Engineer: The target is 4a-hydroxytetrahydrobiopterin dehydratase from Prochlorococcus: MEGWRQKKRPECLEKRFEFQSYEKNRDFLDALGEYCEKVNRFPDISFGKTYANITIRPEENNVKEEISNDDHDFASEIDFLNKQEEN

The starting binder is a nanobody, numbered sequentially along its chain: QVQLVESGGGLVQPRGSLRLSCAASGFTLSDYMTSWYRQAPGKEREMVSTIIGKLGITNYSDSVKGRFTISRDNAKNTVYLHMNSLKPEDTAVYYCNAATDYYDPWGQGTQVTVSS

The predicted pose of the binder on its target:
Amino acid sequence: MEGWRQKKRPECLEKRFEFQSYEKNRDFLDALGEYCEKVNRFPDISFGKTYANITIRPEENNVKEEISNDDHDFASEIDFLNKQEEN
Amino acid sequence: QVQLVESGGGLVQPRGSLRLSCAASGFTLSDYMTSWYRQAPGKEREMVSTIIGKLGITNYSDSVKGRFTISRDNAKNTVYLHMNSLKPEDTAVYYCNAATDYYDPWGQGTQVTVSS
Repeated sequence: MEGWRQKKRPECLEKRFEFQSYEKNRDFLDALGEYCEKVNRFPDISFGKTYANITIRPEENNVKEEISNDDHDFASEIDFLNKQEEN
Repeated sequence: QVQLVESGGGLVQPRGSLRLSCAASGFTLSDYMTSWYRQAPGKEREMVSTIIGKLGITNYSDSVKGRFTISRDNAKNTVYLHMNSLKPEDTAVYYCNAATDYYDPWGQGTQVTVSS
């Protein structure tokens, strides 16, 4: 959960991941894509050669449109994927 | 020898559609971050769309989201830009780019003209 910034307009969690190389960024994004397909949840992803900006928004069925514990859990799983790419 | 060759440009009416192709030779395209850029007369070259990784994660500029789709056919070593709902503002030379840390080859470009 560390390094995620919660914003209000619009409601979201944002984090920028930076990598030493293109290959590490690519491998992280592939791992993220696999995880997203597994859980059927997709954040907004903006990326360049060595960075990825991940934005988590409240799910569309969330009538309050507020960040929830499920959103924080999703963010933590993404952090875990990044730690595995550091090996 | 590394080469990118764009094709599929042409003259099209507003709200029309066009498919651009970028064929790569001398390297495996899916190992690279592959992008479409465009440059209109008197303007800076701008990113249109990018595809990265084996799963093909995509990114789009705000000006083309919902209208353009990037796709990749690994068997043909080719990336495509499917352009729908074309506007006169989309008139530009479209370039294909593939990039890693050390290599950044470009194609020669293909002209897209959306008439009045």

Analyst: All the structures and changes in binding here are predictions, not measurements.

Engineer: The first trial pairs M33L in the binder's CDR1 with L55F in CDR2. Met33 packs on the target's Tyr22, Phe47, Gly48 and Lys49. Leu55 lies against its helix at Gly33 and Glu34, with a backbone hydrogen bond to Asp30. Is binding impaired?

Analyst: Not at all; it's predicted to be enhanced, and this becomes the baseline. Leu33 keeps the old contacts except Gly48. Phe55 gives up the hydrogen bond but covers the helix from Asp30 to Glu37. That broader coverage may outweigh a lost salt bridge from the binder's Lys54 to Glu34, and the binder's Asp101 nearing the like-charged Glu23. Neither mutation can take the credit alone.

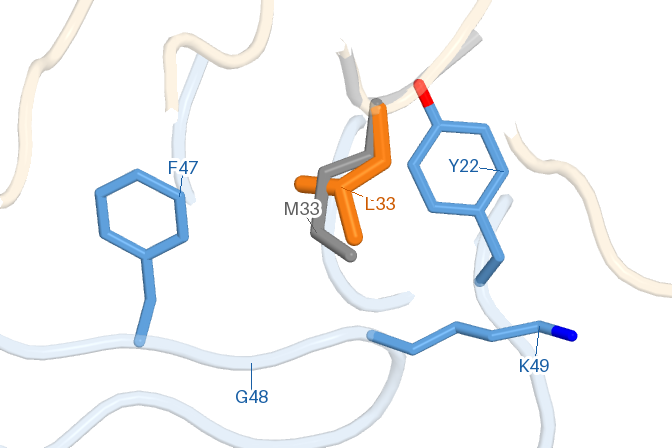
M33L beside the target's Tyr22, Phe47, Gly48 and Lys49, with the old side chain gray, the new one orange and target residues blue. Each close-up shows one of several predicted models, with close polar atoms joined by dashes; only those that persist from model to model count as bonds in the text.

Engineer: Next is T50W in CDR2, where Thr50 rests on Phe47 in a target strand. Does this variant bind less well than the baseline?

Analyst: Yes, far less well in the prediction. No reliable bound structure emerges, so there are no new contacts to read. Tryptophan probably overfills a space that suits the small threonine.

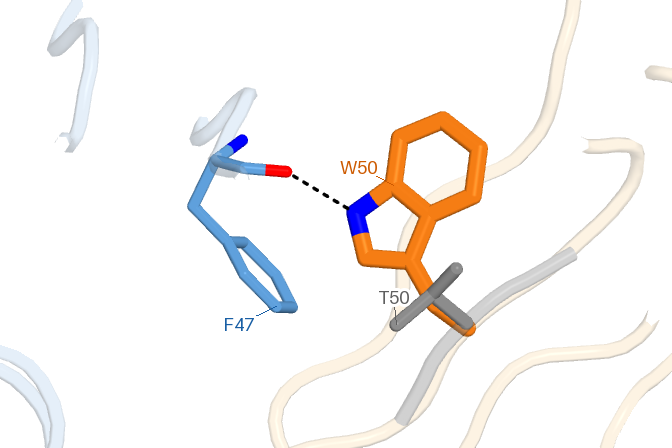
T50W with the target's Phe47.

Engineer: Take D31M in CDR1 with A99G in CDR3. Asp31's backbone hydrogen-bonds to the target's Tyr22 and Arg26, while Ala99 only grazes Tyr22. Could these boost affinity?

Analyst: No, they likely reduce it sharply. Met31 keeps the bond to Tyr22 but not Arg26, and Gly99 just brushes Tyr22 and Lys49. The binder's Leu33 picks up Gly48, while its Asn59 loses a hydrogen bond to Phe47's backbone. Glycine may loosen CDR3, but the pair doesn't separate the causes.

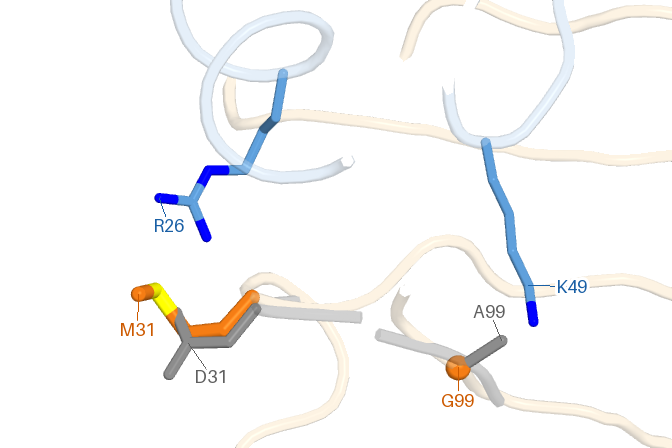
D31M and A99G with the target's Arg26 and Lys49.

Engineer: How does D31L alone alter the interaction, given those same backbone bonds from Asp31?

Analyst: It leaves the predicted interaction about the same, and the baseline stays. Leu31 keeps the bonds to Tyr22 and Arg26, which need no particular side chain. The aspartate's charge looks dispensable, casting some suspicion on Gly99 in the previous trial.

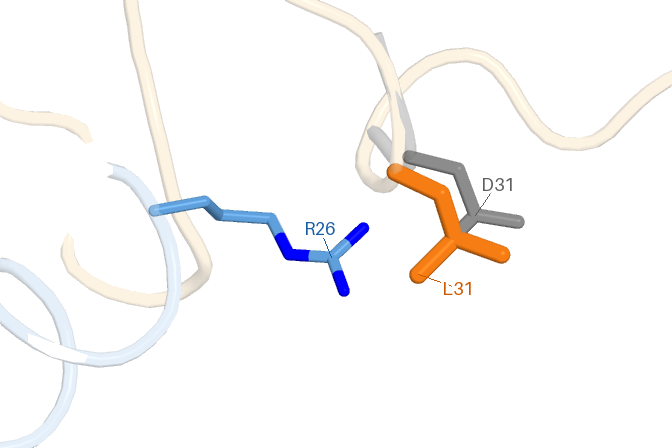
D31L with the target's Arg26.

Engineer: Now D31E comes with L33F. Asp31 makes the bonds we've discussed, and Leu33 packs on the target's Tyr22, Phe47 and Lys49, with a backbone bond to Tyr22. Do these mutations impair binding?

Analyst: Yes, the model has it impaired. Glu31 and Phe33 keep those contacts, Phe33 adds Gly48, and the binder's Tyr32 gains a backbone bond to Tyr22, so the contacts don't explain the decline. The ring may be too bulky between Tyr22 and Phe47, though Glu31 could contribute.

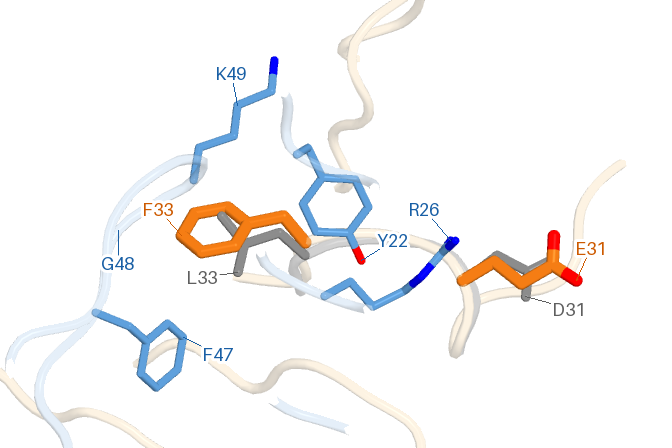
L33F and D31E with the target's Tyr22, Arg26, Phe47, Gly48 and Lys49.

Engineer: In CDR2, Ile52 sits among the target's Tyr22, Arg26, Leu29 and Phe47. Does the I52F variant bind less well than the baseline?

Analyst: Yes, it's expected to bind much less well, and the complex can't be modelled with confidence. Isoleucine fits a largely hydrophobic spot between helix and strand, where a rigid ring probably lacks room.

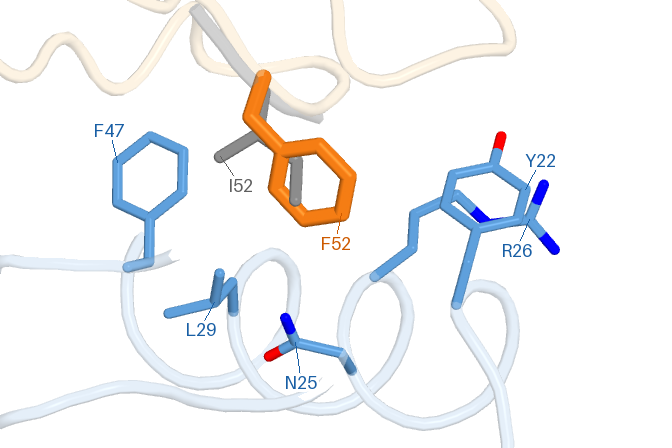
I52F with the target's Tyr22, Asn25, Arg26, Leu29 and Phe47.

Engineer: Back in CDR3, Ala99 makes only glancing contact with the target's Tyr22. Could A99S strengthen binding?

Analyst: No, binding likely stays level, so we keep alanine. Ser99 hydrogen-bonds to the target's Lys49, and the binder's Asp101 no longer sits close to Glu23. Both sound helpful, but a new hydrogen bond may gain little when it merely replaces one to water.

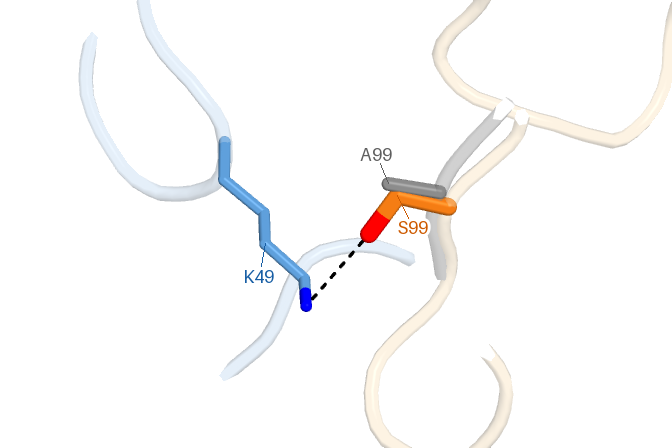
A99S with the target's Lys49.

Engineer: Ile57 in CDR2 packs on the target's Leu29, Ile45 and Phe47. What does I57F do to the interaction?

Analyst: The modelled interaction is enhanced, and Phe57 joins the baseline. The ring keeps Leu29 and Ile45, leaves Phe47, and reaches Gly33 and Phe42. Elsewhere the binder's Asp101 gains a hydrogen bond to Glu23's backbone, and its Ile52 loses touch with Arg26. Since glycine has no side chain, Gly33 plausibly leaves a hollow in this hydrophobic patch that a ring can fill.

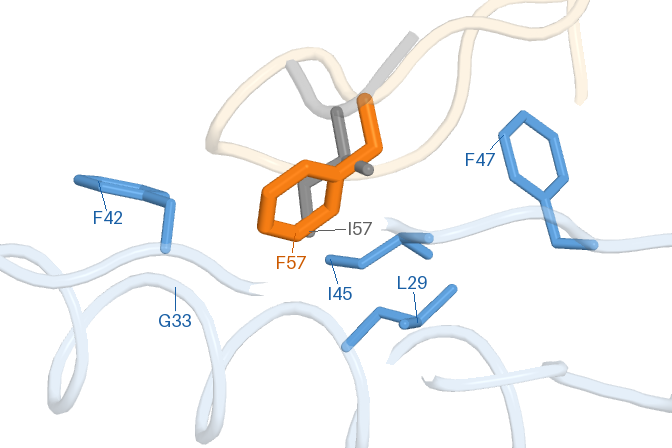
I57F with the target's Leu29, Gly33, Phe42, Ile45 and Phe47.

Engineer: Phe57 now spans the target's Leu29, Gly33, Phe42 and Ile45. Is binding impaired by F57V?

Analyst: Yes, severely, according to the prediction. Val57 reaches only Ile45, and Asp101's bond to the Glu23 backbone disappears. Valine, isoleucine and phenylalanine are all hydrophobic, so the difference appears to be reach: the largest covers this patch best.

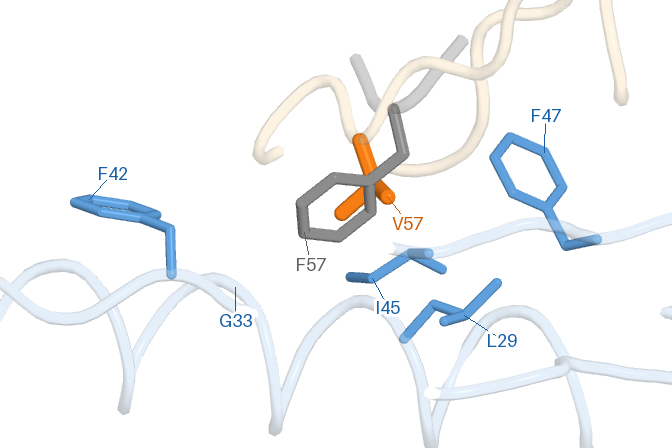
F57V with the target's Leu29, Gly33, Phe42, Ile45 and Phe47.

Engineer: The next trial combines F55P and D101E. Phe55 covers the target's Asp30, Gly33, Glu34 and Glu37. In CDR3, Asp101 packs on Ser21 and Tyr22 and hydrogen-bonds to the backbone of Tyr22 and Glu23, near Glu23's negative charge. Does this variant bind less well than the baseline?

Analyst: Yes, its predicted binding is far weaker, with no trustworthy placement on the target. Proline removes the ring and constrains CDR2, while glutamate's extra length could misplace the carboxylate. Either might be responsible.

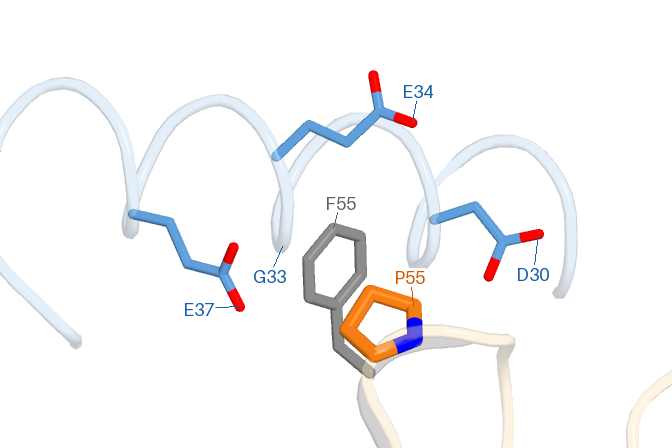
F55P with the target's Asp30, Gly33, Glu34 and Glu37.

Engineer: The binder's Ser30, in CDR1, has no consistent contact with the target. Could S30A raise affinity?

Analyst: No, affinity is expected to hold steady, and serine stays. Ala30 makes no lasting contact either. The binder's Lys54 now touches the target's Glu34, to no evident benefit. Position 30 seems too peripheral for so small a change to matter.

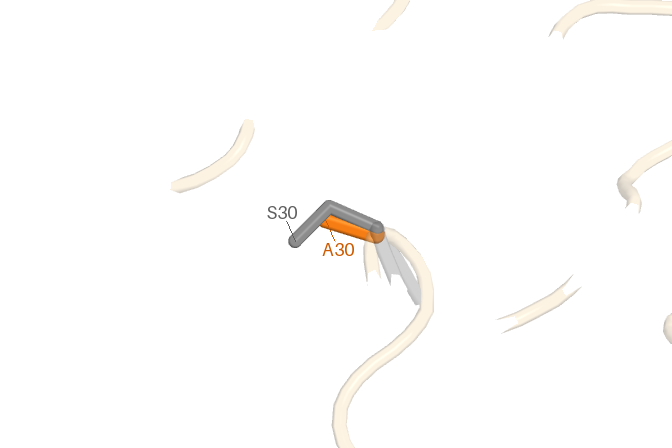
S30A, with no target residue near enough to be drawn.

Engineer: Asn59 in CDR2 lies on the target's Ser46 and Phe47 and hydrogen-bonds to Phe47's backbone. How does N59S change the interaction?

Analyst: The computed interaction is essentially unaltered, so the baseline stands. Ser59 retains only the packing on Phe47, and the binder's Phe57 loses Phe42. That suggests the hydrogen bond isn't essential, and that one lost contact needn't weaken a design.

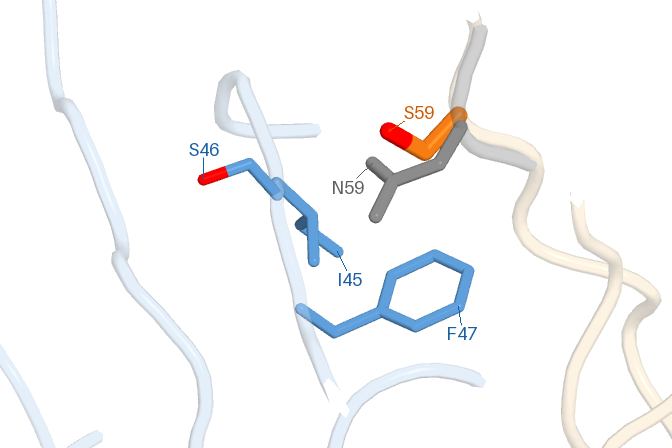
N59S with the target's Ile45, Ser46 and Phe47.

Engineer: Consider Y32F in CDR1 with G53P in CDR2. Tyr32 skims the target's Tyr22, and Gly53 skims Arg26 and Asp30. Is binding impaired?

Analyst: Yes, it's predicted to suffer. Phe32 still only skims Tyr22, while Pro53 and the neighbouring Ile52 now pack on Arg26. The binder's Phe55 gains Phe42 and a backbone bond to Asp30, but stops packing on Asp30 and Glu34. Proline may reshape CDR2 and shift that ring, though a cost from losing Tyr32's hydroxyl can't be excluded.

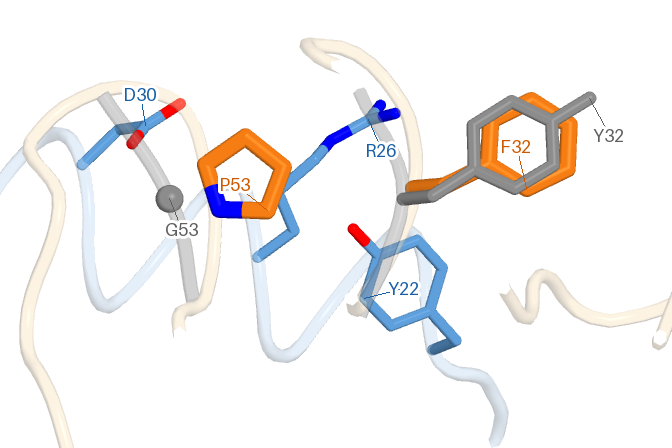
G53P and Y32F with the target's Tyr22, Arg26 and Asp30.

Engineer: Also in CDR2 are K54Y and F55G. Lys54's backbone bonds to the target's Asp30, and Phe55 lies along the helix from Asp30 to Glu37. Does this pair bind less well than the baseline?

Analyst: Yes, far less well by prediction, and no dependable complex emerges. It removes both a positive charge near an acidic helix and the ring covering that helix. The F55P variant also lacked the ring, which hints that it matters, but both trials carry a second mutation.

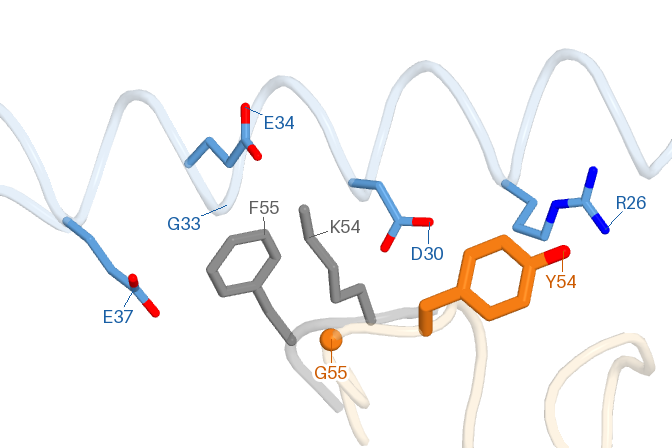
F55G and K54Y with the target's Arg26, Asp30, Gly33, Glu34 and Glu37.

Engineer: Asp101 packs on the target's Ser21 and Tyr22 and bonds to the backbone of Tyr22 and Glu23, close to a like charge. Could D101W boost affinity?

Analyst: No, it likely lowers it greatly. Trp101 makes only faint contact with Tyr22 and Glu23, and the binder's Thr100 loses its packing on Tyr22 and its backbone bond to Lys49. CDR2 trades some contacts too. A small carboxylate suits the exposed backbone NH groups typical of a helix's start, and that anchoring apparently outweighs any repulsion from Glu23.

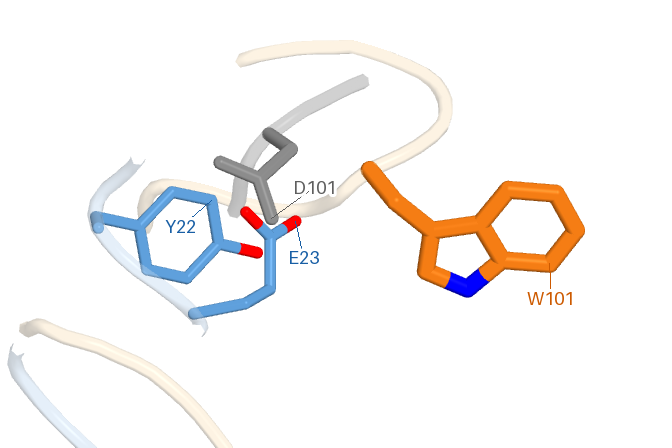
D101W with the target's Tyr22 and Glu23, the old binder laid onto the new pose.

Engineer: Now S30N accompanies D101W. The binder's Ser30 has no stable contact, and Asp101 holds the target from Ser21 to Glu23 as before. How is the interaction altered?

Analyst: It's greatly diminished in the model. Asn30 finds no steady partner. Trp101 packs on Glu23 and bonds to it through its own backbone, and the binder's Tyr32 packs on Tyr22. But Thr100 loses the same contacts again, and Leu33 loses its bond to Tyr22. Since D101W alone does similar damage, it's the probable cause.

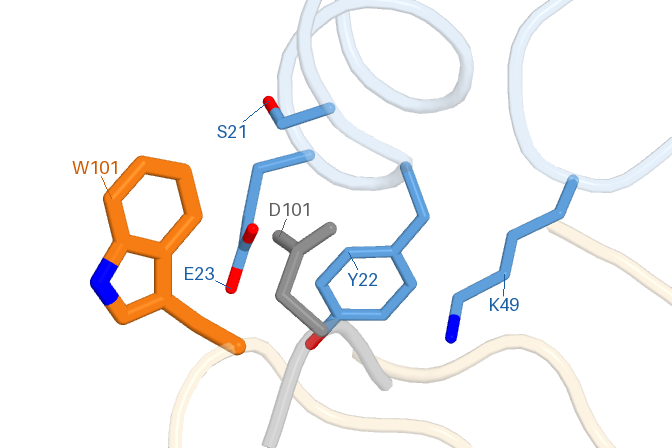
D101W with the target's Ser21, Tyr22, Glu23 and Lys49.

Engineer: Which design comes out best overall?

Analyst: The one carrying M33L, L55F and I57F, which has a confidently modelled interface and is predicted to bind far better than the start: QVQLVESGGGLVQPRGSLRLSCAASGFTLSDYLTSWYRQAPGKEREMVSTIIGKFGFTNYSDSVKGRFTISRDNAKNTVYLHMNSLKPEDTAVYYCNAATDYYDPWGQGTQVTVSS

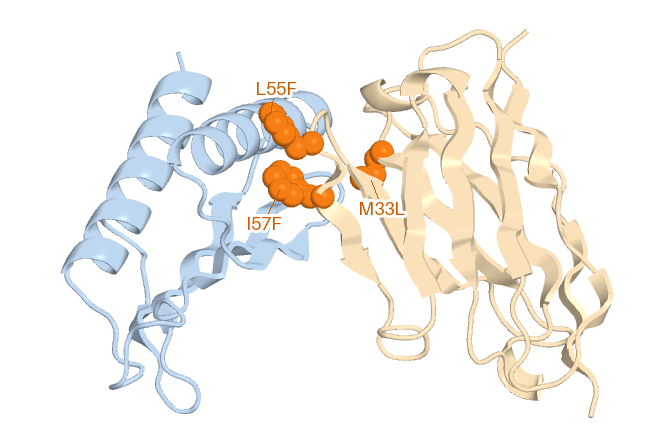
The whole final complex, with the target pale blue, the binder pale orange and the side chains that differ from the start as orange spheres.

Engineer: So what does this target want from a binder?

Analyst: The predictions favor hydrophobic side chains sized to each site. Binder position 57 does best with phenylalanine, reaching the target's Leu29, Gly33, Phe42 and Ile45. Phe55 along the helix and Leu33 against Tyr22 and Phe47 are favored as a pair. Around the target's Phe47, the binder's Thr50 and Ile52 are best left compact. In CDR3, Asp101 appears to anchor the start of the helix, with Thr100 holding Tyr22 and Lys49. Binder positions 30, 31, 59 and 99 each tolerate the single mutation tried there, without gain.

The predictions argue against the large rings tried at 50, 52 and 101, and against shrinking 57. With less certainty, because these came in pairs, they also disfavor phenylalanine at 33, proline at 53 or 55, and glycine at 55 or 99.